# A nanobody interface on a Sphingomonas DUF4019 protein

The binder covers a surface where helices meet a β-sheet on the DUF4019 domain-containing protein of Sphingomonas sp. Leaf339. It is a 118-residue nanobody whose CDR3 loop runs between a strand and the helices, while CDR1, CDR2 and part of the framework lie over the sheet. All structures and effects described here come from a structural model, so they are plausible predictions that no measurement has confirmed.

Target sequence: MTVRYEVMSLAGVAALLIAGPAAAEPGQYAGALKKMLSETAAGNCPADLMGDRLLAACKEQLPRMRTALVAEGPIKTMTFATAVGQGEERIETYDVTFTKGTTAKWQIGIFQNRKFQVTYSNG

Starting nanobody: QVQLQESGGGLVQAGGSLRLSCAASGTISDIFAMGWYRQAPGKEREFVATILRIGITLYADSVKGRFTISRDNAKNTVYLQMNSLKPEDTAVYYCAVFDTTWGSPAYWGQGTQVTVSS

Backbone model:
Amino acid sequence: MTVRYEVMSLAGVAALLIAGPAAAEPGQYAGALKKMLSETAAGNCPADLMGDRLLAACKEQLPRMRTALVAEGPIKTMTFATAVGQGEERIETYDVTFTKGTTAKWQIGIFQNRKFQVTYSNG
Amino acid sequence: QVQLQESGGGLVQAGGSLRLSCAASGTISDIFAMGWYRQAPGKEREFVATILRIGITLYADSVKGRFTISRDNAKNTVYLQMNSLKPEDTAVYYCAVFDTTWGSPAYWGQGTQVTVSS
């Protein structure tokens, strides 16, 4: 039994998953997004989740982002909305409602080298 | 510093089409993404579409299938092709730029009016 395509046979089952539509797949990045927003509100940029350019941008903007997120209050709900792209180009969108009642769409993705390269809000 | 100039707005009948343009100038080397927002009278500004430097596009649900965002990298210009326009698409459309991979848009245009008559 050749295992050369066992990764490819698991990818054969995963090829059904790869060939599936981009819509309707469950969100994979909710926990990371929650941690990023919560830690930023507390004055920290989580280096274990953020790729180098994202981490640098977070640190540069930290006083403004902390002030903005603290003003929203803690996260009340975070709901997966949609995803675009596949593999390392996947970006997920979440509807984030804060305790002060504001709802905003946040994007998180480009997961490469075990870290996220983009996290931003379209509002 | 990035400057944004929108164009292409106007009056159009329902079912018609318009193409908006937004040209970016200044320190454009750090533009991560460009996009379009709109604001109708008495409403909050809302997201319409974005296109990332790497080509990934995102759309608001209300415009999917009708609007197409695209980018001309040589001109540092983003376009919004708006088809099958409805009166509820009436708004001032703003171009926006994300200059980093974190946070919210950093630069905004002055806006261009789109009016869709029934």

Numbering is sequential along each chain and follows no antibody scheme. Each mutant carries one swap in the binder and is compared with the baseline, the best design up to that point.

## Binder loops along the target's strands

The first mutant has isoleucine in place of Gly103, a CDR3 residue whose backbone hydrogen-bonds to the backbone of target Thr119 and Ser121. Predicted affinity is lower, and the model cannot place this mutant reliably. A branched side chain probably does not fit where the two backbones pair so closely.

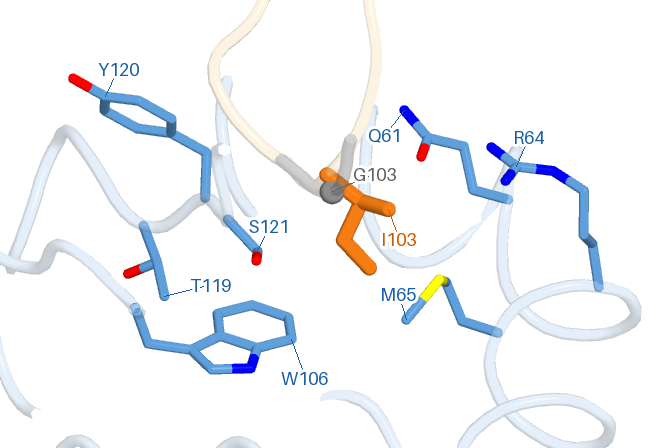
Isoleucine (orange) in place of Gly103 (gray), with target residues in blue, including Thr119, Tyr120 and Ser121. Only one of the repeated predictions is pictured each time, with dashes for its possible hydrogen bonds; only those that persist from model to model count as bonds in the text.

In CDR2, tryptophan goes in place of Leu52, which only grazes target Ile91 and Tyr120. The swap is predicted to impair binding severely. Again no dependable bound arrangement emerges, perhaps because the indole ring needs more room than the sheet allows.

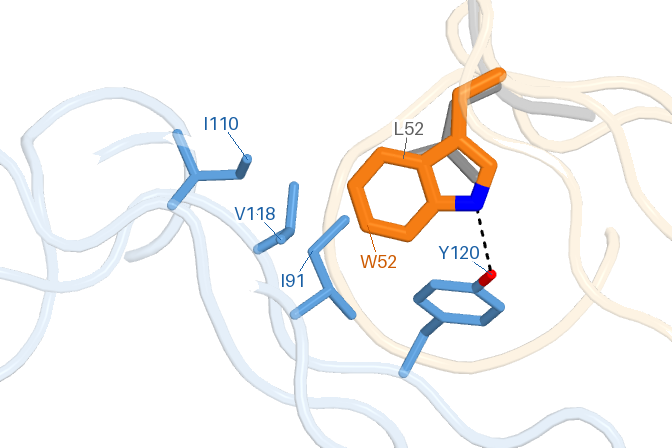
Tryptophan in place of Leu52, with target Ile91, Ile110, Val118 and Tyr120.

Serine in place of Phe98 removes a CDR3 ring that rests against target Tyr120 and Ser121. This is predicted to be tolerated, with no real gain, so phenylalanine stays. The serine still meets Tyr120, and binder Ala33 and Pro105 now contact that residue too, which may compensate for the missing ring.

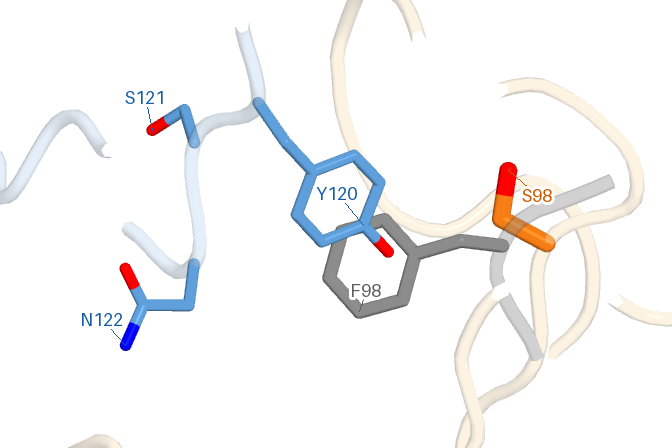
Serine in place of Phe98, with target Tyr120, Ser121 and Asn122.

## CDR3 beside the helices

Proline is tried in place of Thr101, which hydrogen-bonds to the backbone of target Gln117, touches Val118 and pairs its own backbone with that of Thr119. The modelled interaction gets much stronger, and this mutant becomes the baseline. Proline gives up the Gln117 bond, keeps the other contacts and reaches target Arg53 and Leu54. Elsewhere, binder Tyr37 gains a hydrogen bond to target Asn122. The proline ring may help by steadying the loop between strand and helix.

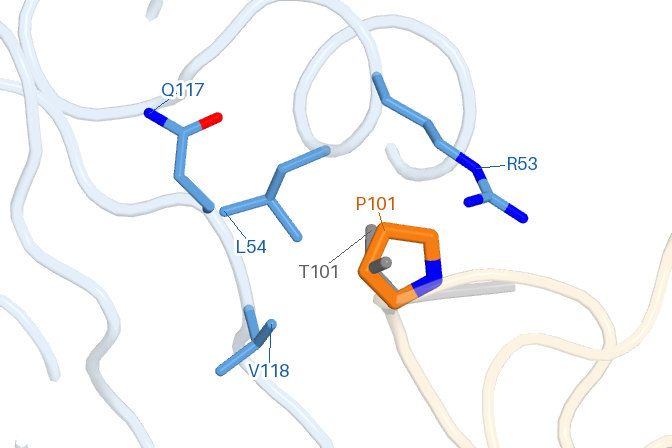
Proline in place of Thr101, with target Arg53, Leu54, Gln117 and Val118.

Next comes leucine in place of Trp102. The tryptophan sits in a largely nonpolar pocket formed by target Met36, Thr40, Met50, Leu54, Ala57, Cys58, Gln61, Met65 and Thr119. The swap is computed to be unfavorable. Leucine retains a backbone hydrogen bond to Gln61 but no longer lies against that residue or reaches Met36, Thr40 and Met50, which suggests that it underfills the pocket.

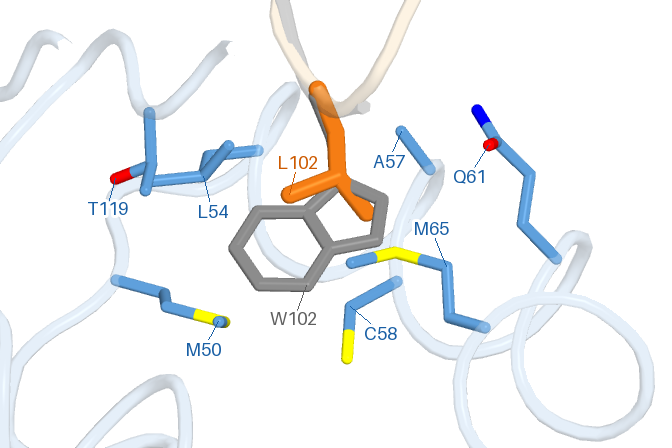
Leucine in place of Trp102, with target Met50, Leu54, Cys58, Gln61 and Met65.

## CDR2 and the flanks of CDR3

Aspartate in place of Ile56 changes a CDR2 side chain that leans on target Glu89 and Ile91. Predicted affinity is far lower. The aspartate holds no lasting contact with the target, and a negative charge is likely a poor match for both an acidic and a nonpolar neighbor.

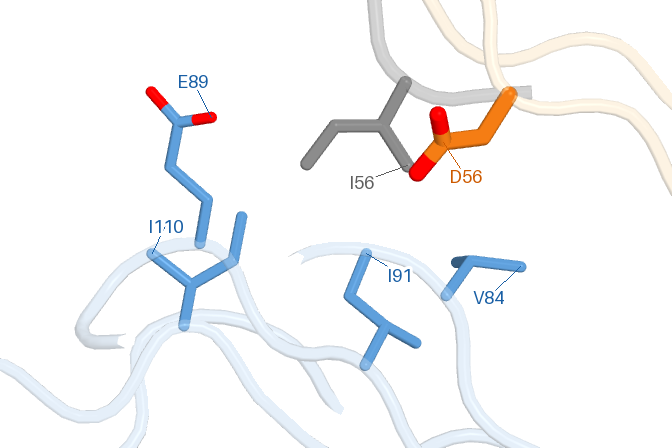
Aspartate in place of Ile56, with target Val84, Glu89, Ile91 and Ile110.

Glycine in place of Ile56 removes the side chain from the same Glu89 and Ile91 patch. This too is predicted to be highly damaging. Glycine makes no stable contact, although binder Leu52 settles against target Tyr120. Since glycine is uncharged, the loss of nonpolar packing is the likeliest cause common to both Ile56 mutants.

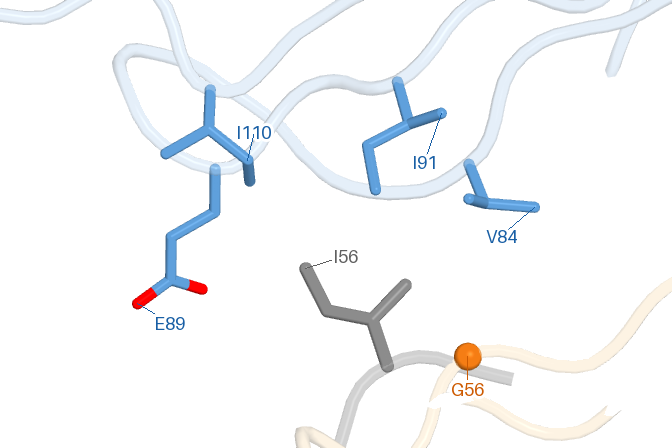
Glycine in place of Ile56, with target Val84, Glu89, Ile91 and Ile110.

In CDR3, leucine goes in place of Asp99, whose backbone hydrogen-bonds to target Arg53. The swap is predicted to improve binding and joins Pro101 in the baseline. Leucine has no persistent contact with the target, so the contacts do not account for the gain.

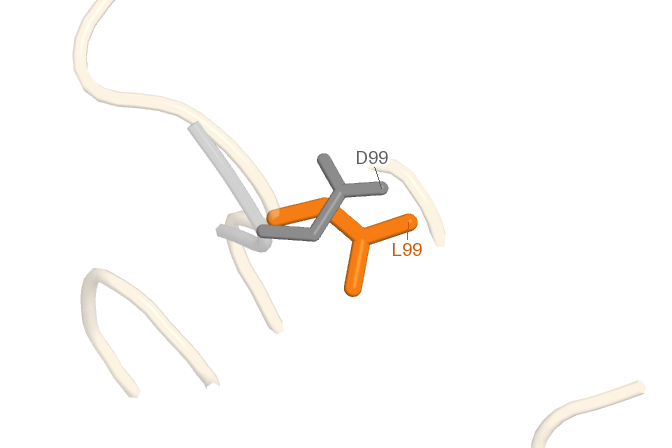
Leucine in place of Asp99, with no target residue near enough to be drawn.

Valine in place of Leu58 shortens a CDR2 side chain that lies on target Val84 and Gln107. The modelled interaction gets weaker. Valine touches target Ile91 instead, binder Thr50 and Leu52 engage target Tyr120, and binder Tyr37 loses its hydrogen bond to the backbone of target Asn122. The shorter side chain seems to let the binder shift on the sheet.

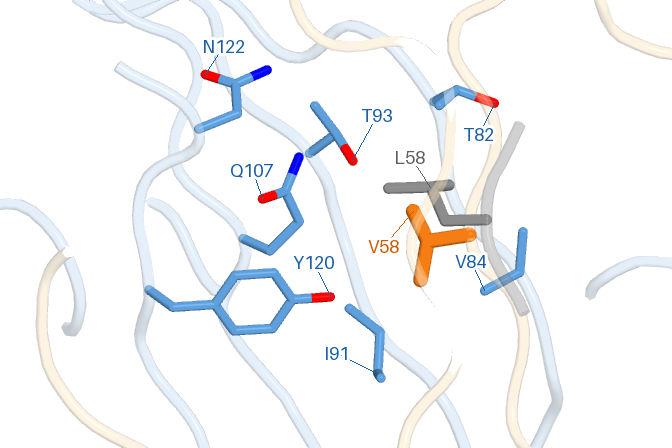
Valine in place of Leu58, with target Val84, Ile91, Gln107, Tyr120 and Asn122.

The next mutant has proline in place of Ser104, a CDR3 residue in faint contact with target Ser121. This is computed to be favorable and is carried forward with Pro101 and Leu99. The proline only brushes target Arg64, Met65 and Ser121, while binder Leu52 comes to rest on target Tyr120. With so little direct contact, a stiffer loop is a plausible explanation.

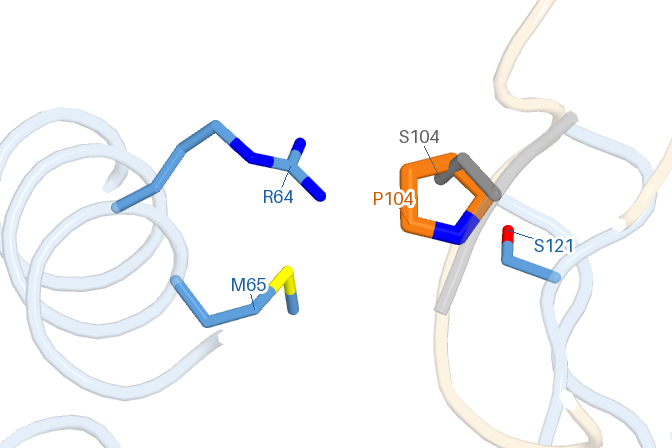
Proline in place of Ser104, with target Arg64, Met65 and Ser121.

Asparagine is then tried in place of Leu99, which in this baseline just reaches target Arg53. Predicted affinity is essentially unchanged, and leucine is retained. Asparagine forms no steady contact. Because a polar and a nonpolar residue perform alike, the earlier gain may reflect removal of the aspartate's charge more than any property of leucine.

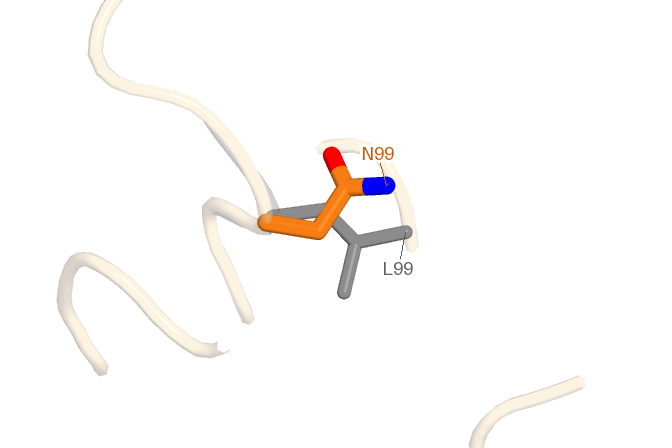
Asparagine in place of Leu99, with no target residue within drawing range.

Aspartate in place of Thr50 alters a CDR2 residue that lightly touches target Tyr120 and Asn122. The swap is computed to be strongly unfavorable, even though the aspartate presses against Tyr120 and hydrogen-bonds to it. Stripping water from a charged group at the interface probably costs more than the new bond returns.

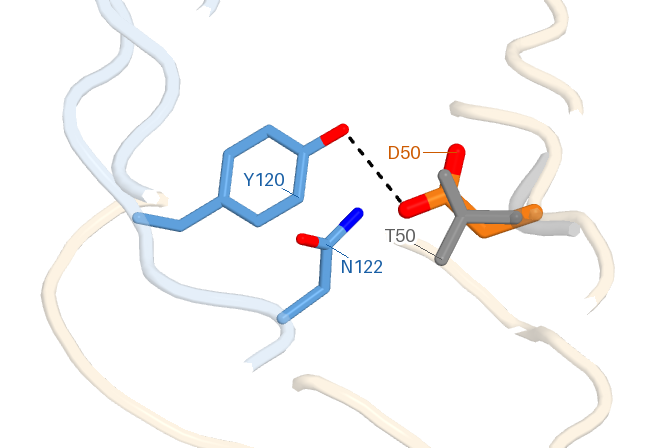
Aspartate in place of Thr50, with target Tyr120 and Asn122.

## Side chains across CDR1, CDR2 and CDR3

Isoleucine in place of Trp102 changes the residue that fills the target pocket lined by Met36, Met50, Leu54 and Met65. Predicted affinity is much lower, and the model finds no reliable docking arrangement. Like leucine, isoleucine is presumably too small, and branching next to the backbone may worsen its fit.

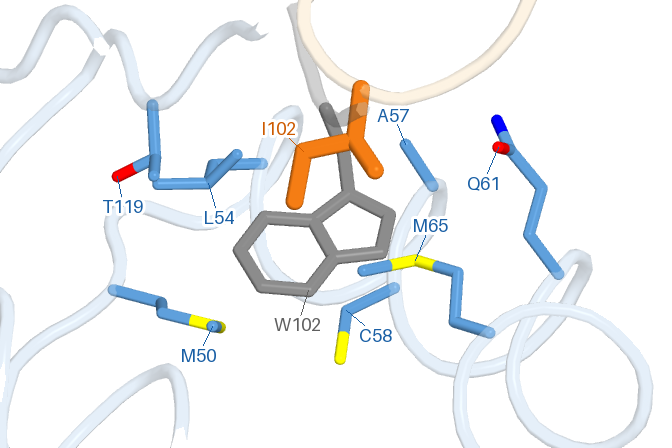
Isoleucine in place of Trp102, with target Met50, Leu54, Cys58, Gln61 and Met65.

Alanine goes in place of Leu52, which now lies against target Tyr120. The modelled interaction gets far weaker. Alanine has no lasting contact, binder Ile56 leaves target Ile91, and binder Leu58 moves from target Gln107 to Ile91. The hydrogen bond from binder Tyr37 to the backbone of target Asn122 also disappears. Together with the tryptophan result, this suggests that the site needs a medium-sized side chain.

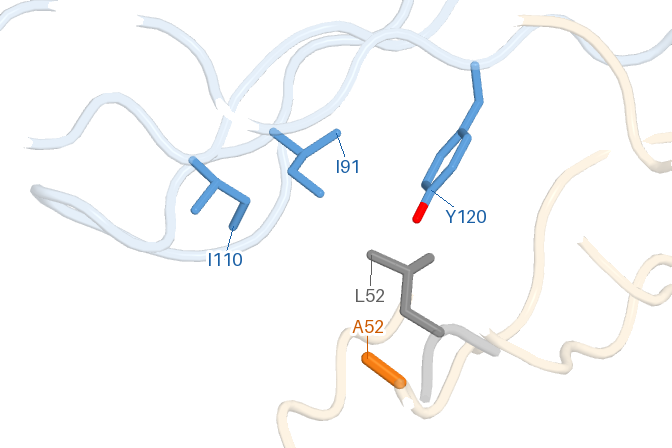
Alanine in place of Leu52, with target Ile91, Ile110 and Tyr120.

Threonine in place of Pro101 restores the original residue where proline contacts target Arg53, Leu54, Val118 and Thr119. The reversal is predicted to be tolerated, with little change either way, and proline stays. Threonine trades the Arg53 and Leu54 contacts for the hydrogen bond to the backbone of target Gln117. The large early benefit of proline thus appears to depend on context, and Leu99 and Pro104 may now support the loop in a similar way.

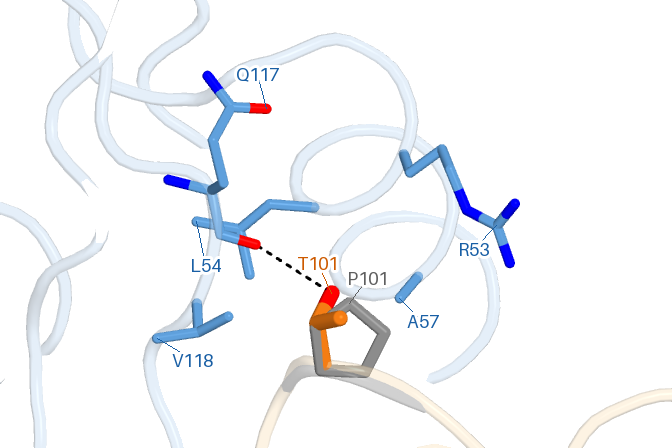
Threonine in place of Pro101, with target Arg53, Leu54, Gln117 and Val118.

In CDR1, arginine is tried in place of Phe32, whose ring covers target Val118 and Tyr120. The swap is predicted to impair binding greatly. Arginine leaves that patch and lies against target Arg53, bringing like charges together. Other contacts rearrange, and binder Tyr37 loses its bond to the backbone of target Asn122. Repulsion and lost aromatic packing probably both contribute.

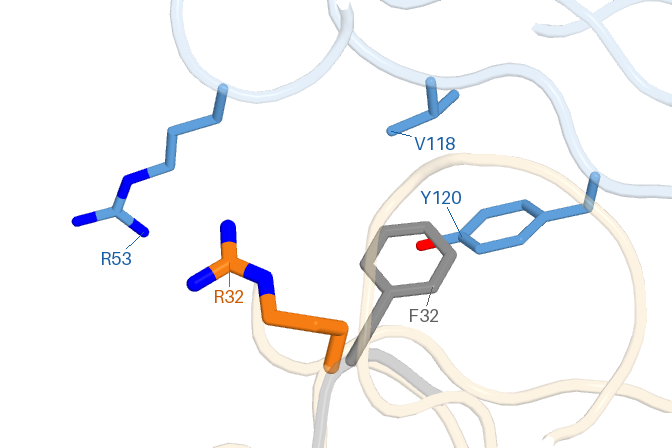
Arginine in place of Phe32, with target Arg53, Val118 and Tyr120.

Leucine in place of Phe98 again removes the ring that contacts target Tyr120 and Ser121. Predicted affinity is sharply lower. Leucine keeps only the Tyr120 contact, while binder Leu52 parts from Tyr120 and binder Leu58 from target Gln107. Size alone cannot explain this, since the smaller serine is tolerated in the starting design. Either side-chain shape or the altered CDR3 may be responsible.

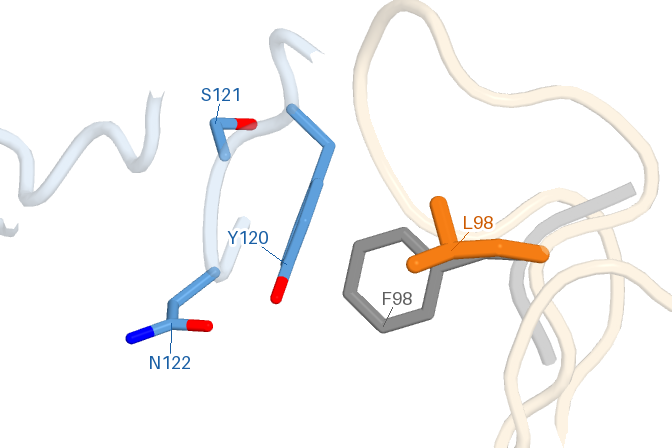
Leucine in place of Phe98, with target Tyr120, Ser121 and Asn122.

Tryptophan in place of Thr57 enlarges a CDR2 residue that scarcely meets target Val84. The swap is predicted to be very damaging. Tryptophan finds no stable partner, and contacts are lost between binder Leu58 and target Gln107 and between binder Phe98 and target Ser121. The bulky ring may disturb how CDR2 sits on the sheet.

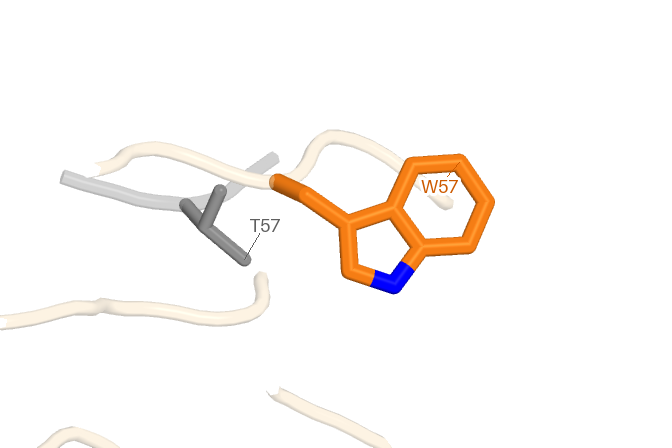
Tryptophan in place of Thr57, with no target residue close enough to show.

## The resulting complex

The best design has leucine in place of Asp99, proline in place of Thr101 and proline in place of Ser104, all in CDR3. Its predicted affinity is far higher than that of the starting nanobody, and its interface is modelled with confidence.

Final nanobody: QVQLQESGGGLVQAGGSLRLSCAASGTISDIFAMGWYRQAPGKEREFVATILRIGITLYADSVKGRFTISRDNAKNTVYLQMNSLKPEDTAVYYCAVFLTPWGPPAYWGQGTQVTVSS

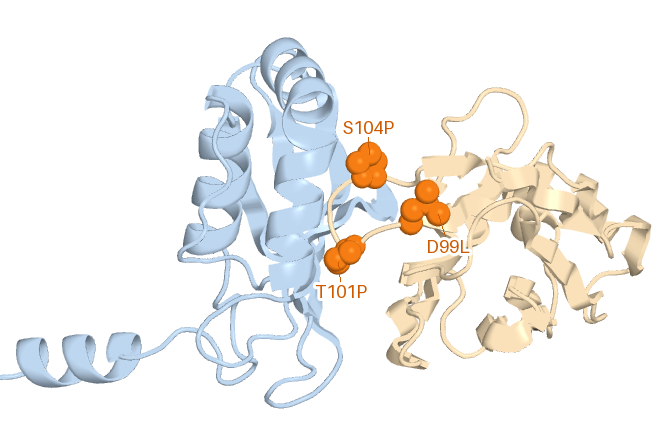
The whole final complex, with the target in pale blue, the binder in pale orange and the side chains that differ from the start as orange spheres.

## What the target wants from a binder

The predictions favor a large aromatic side chain, Trp102, in the target's helical pocket, flanked by backbone pairing from binder positions 101 and 103 to target Thr119 and Ser121. They favor glycine at 103, proline at 104 and an uncharged residue at 99. With Leu99 and Pro104 present, proline and threonine serve about equally at 101.

Over the sheet, the model prefers nonpolar side chains of matching size: binder Phe32, Leu52 and Phe98 around target Tyr120, binder Ile56 on target Ile91 and binder Leu58 against target Gln107. Framework Tyr37 and Phe47 also contact target Asn122, but are not varied here.

The predictions argue against acidic residues at binder positions 50 and 56, a positive charge at 32 beside target Arg53, and tryptophan at 52 or 57. They also disfavor smaller side chains at 52, 56, 58 and 102, and leucine at 98.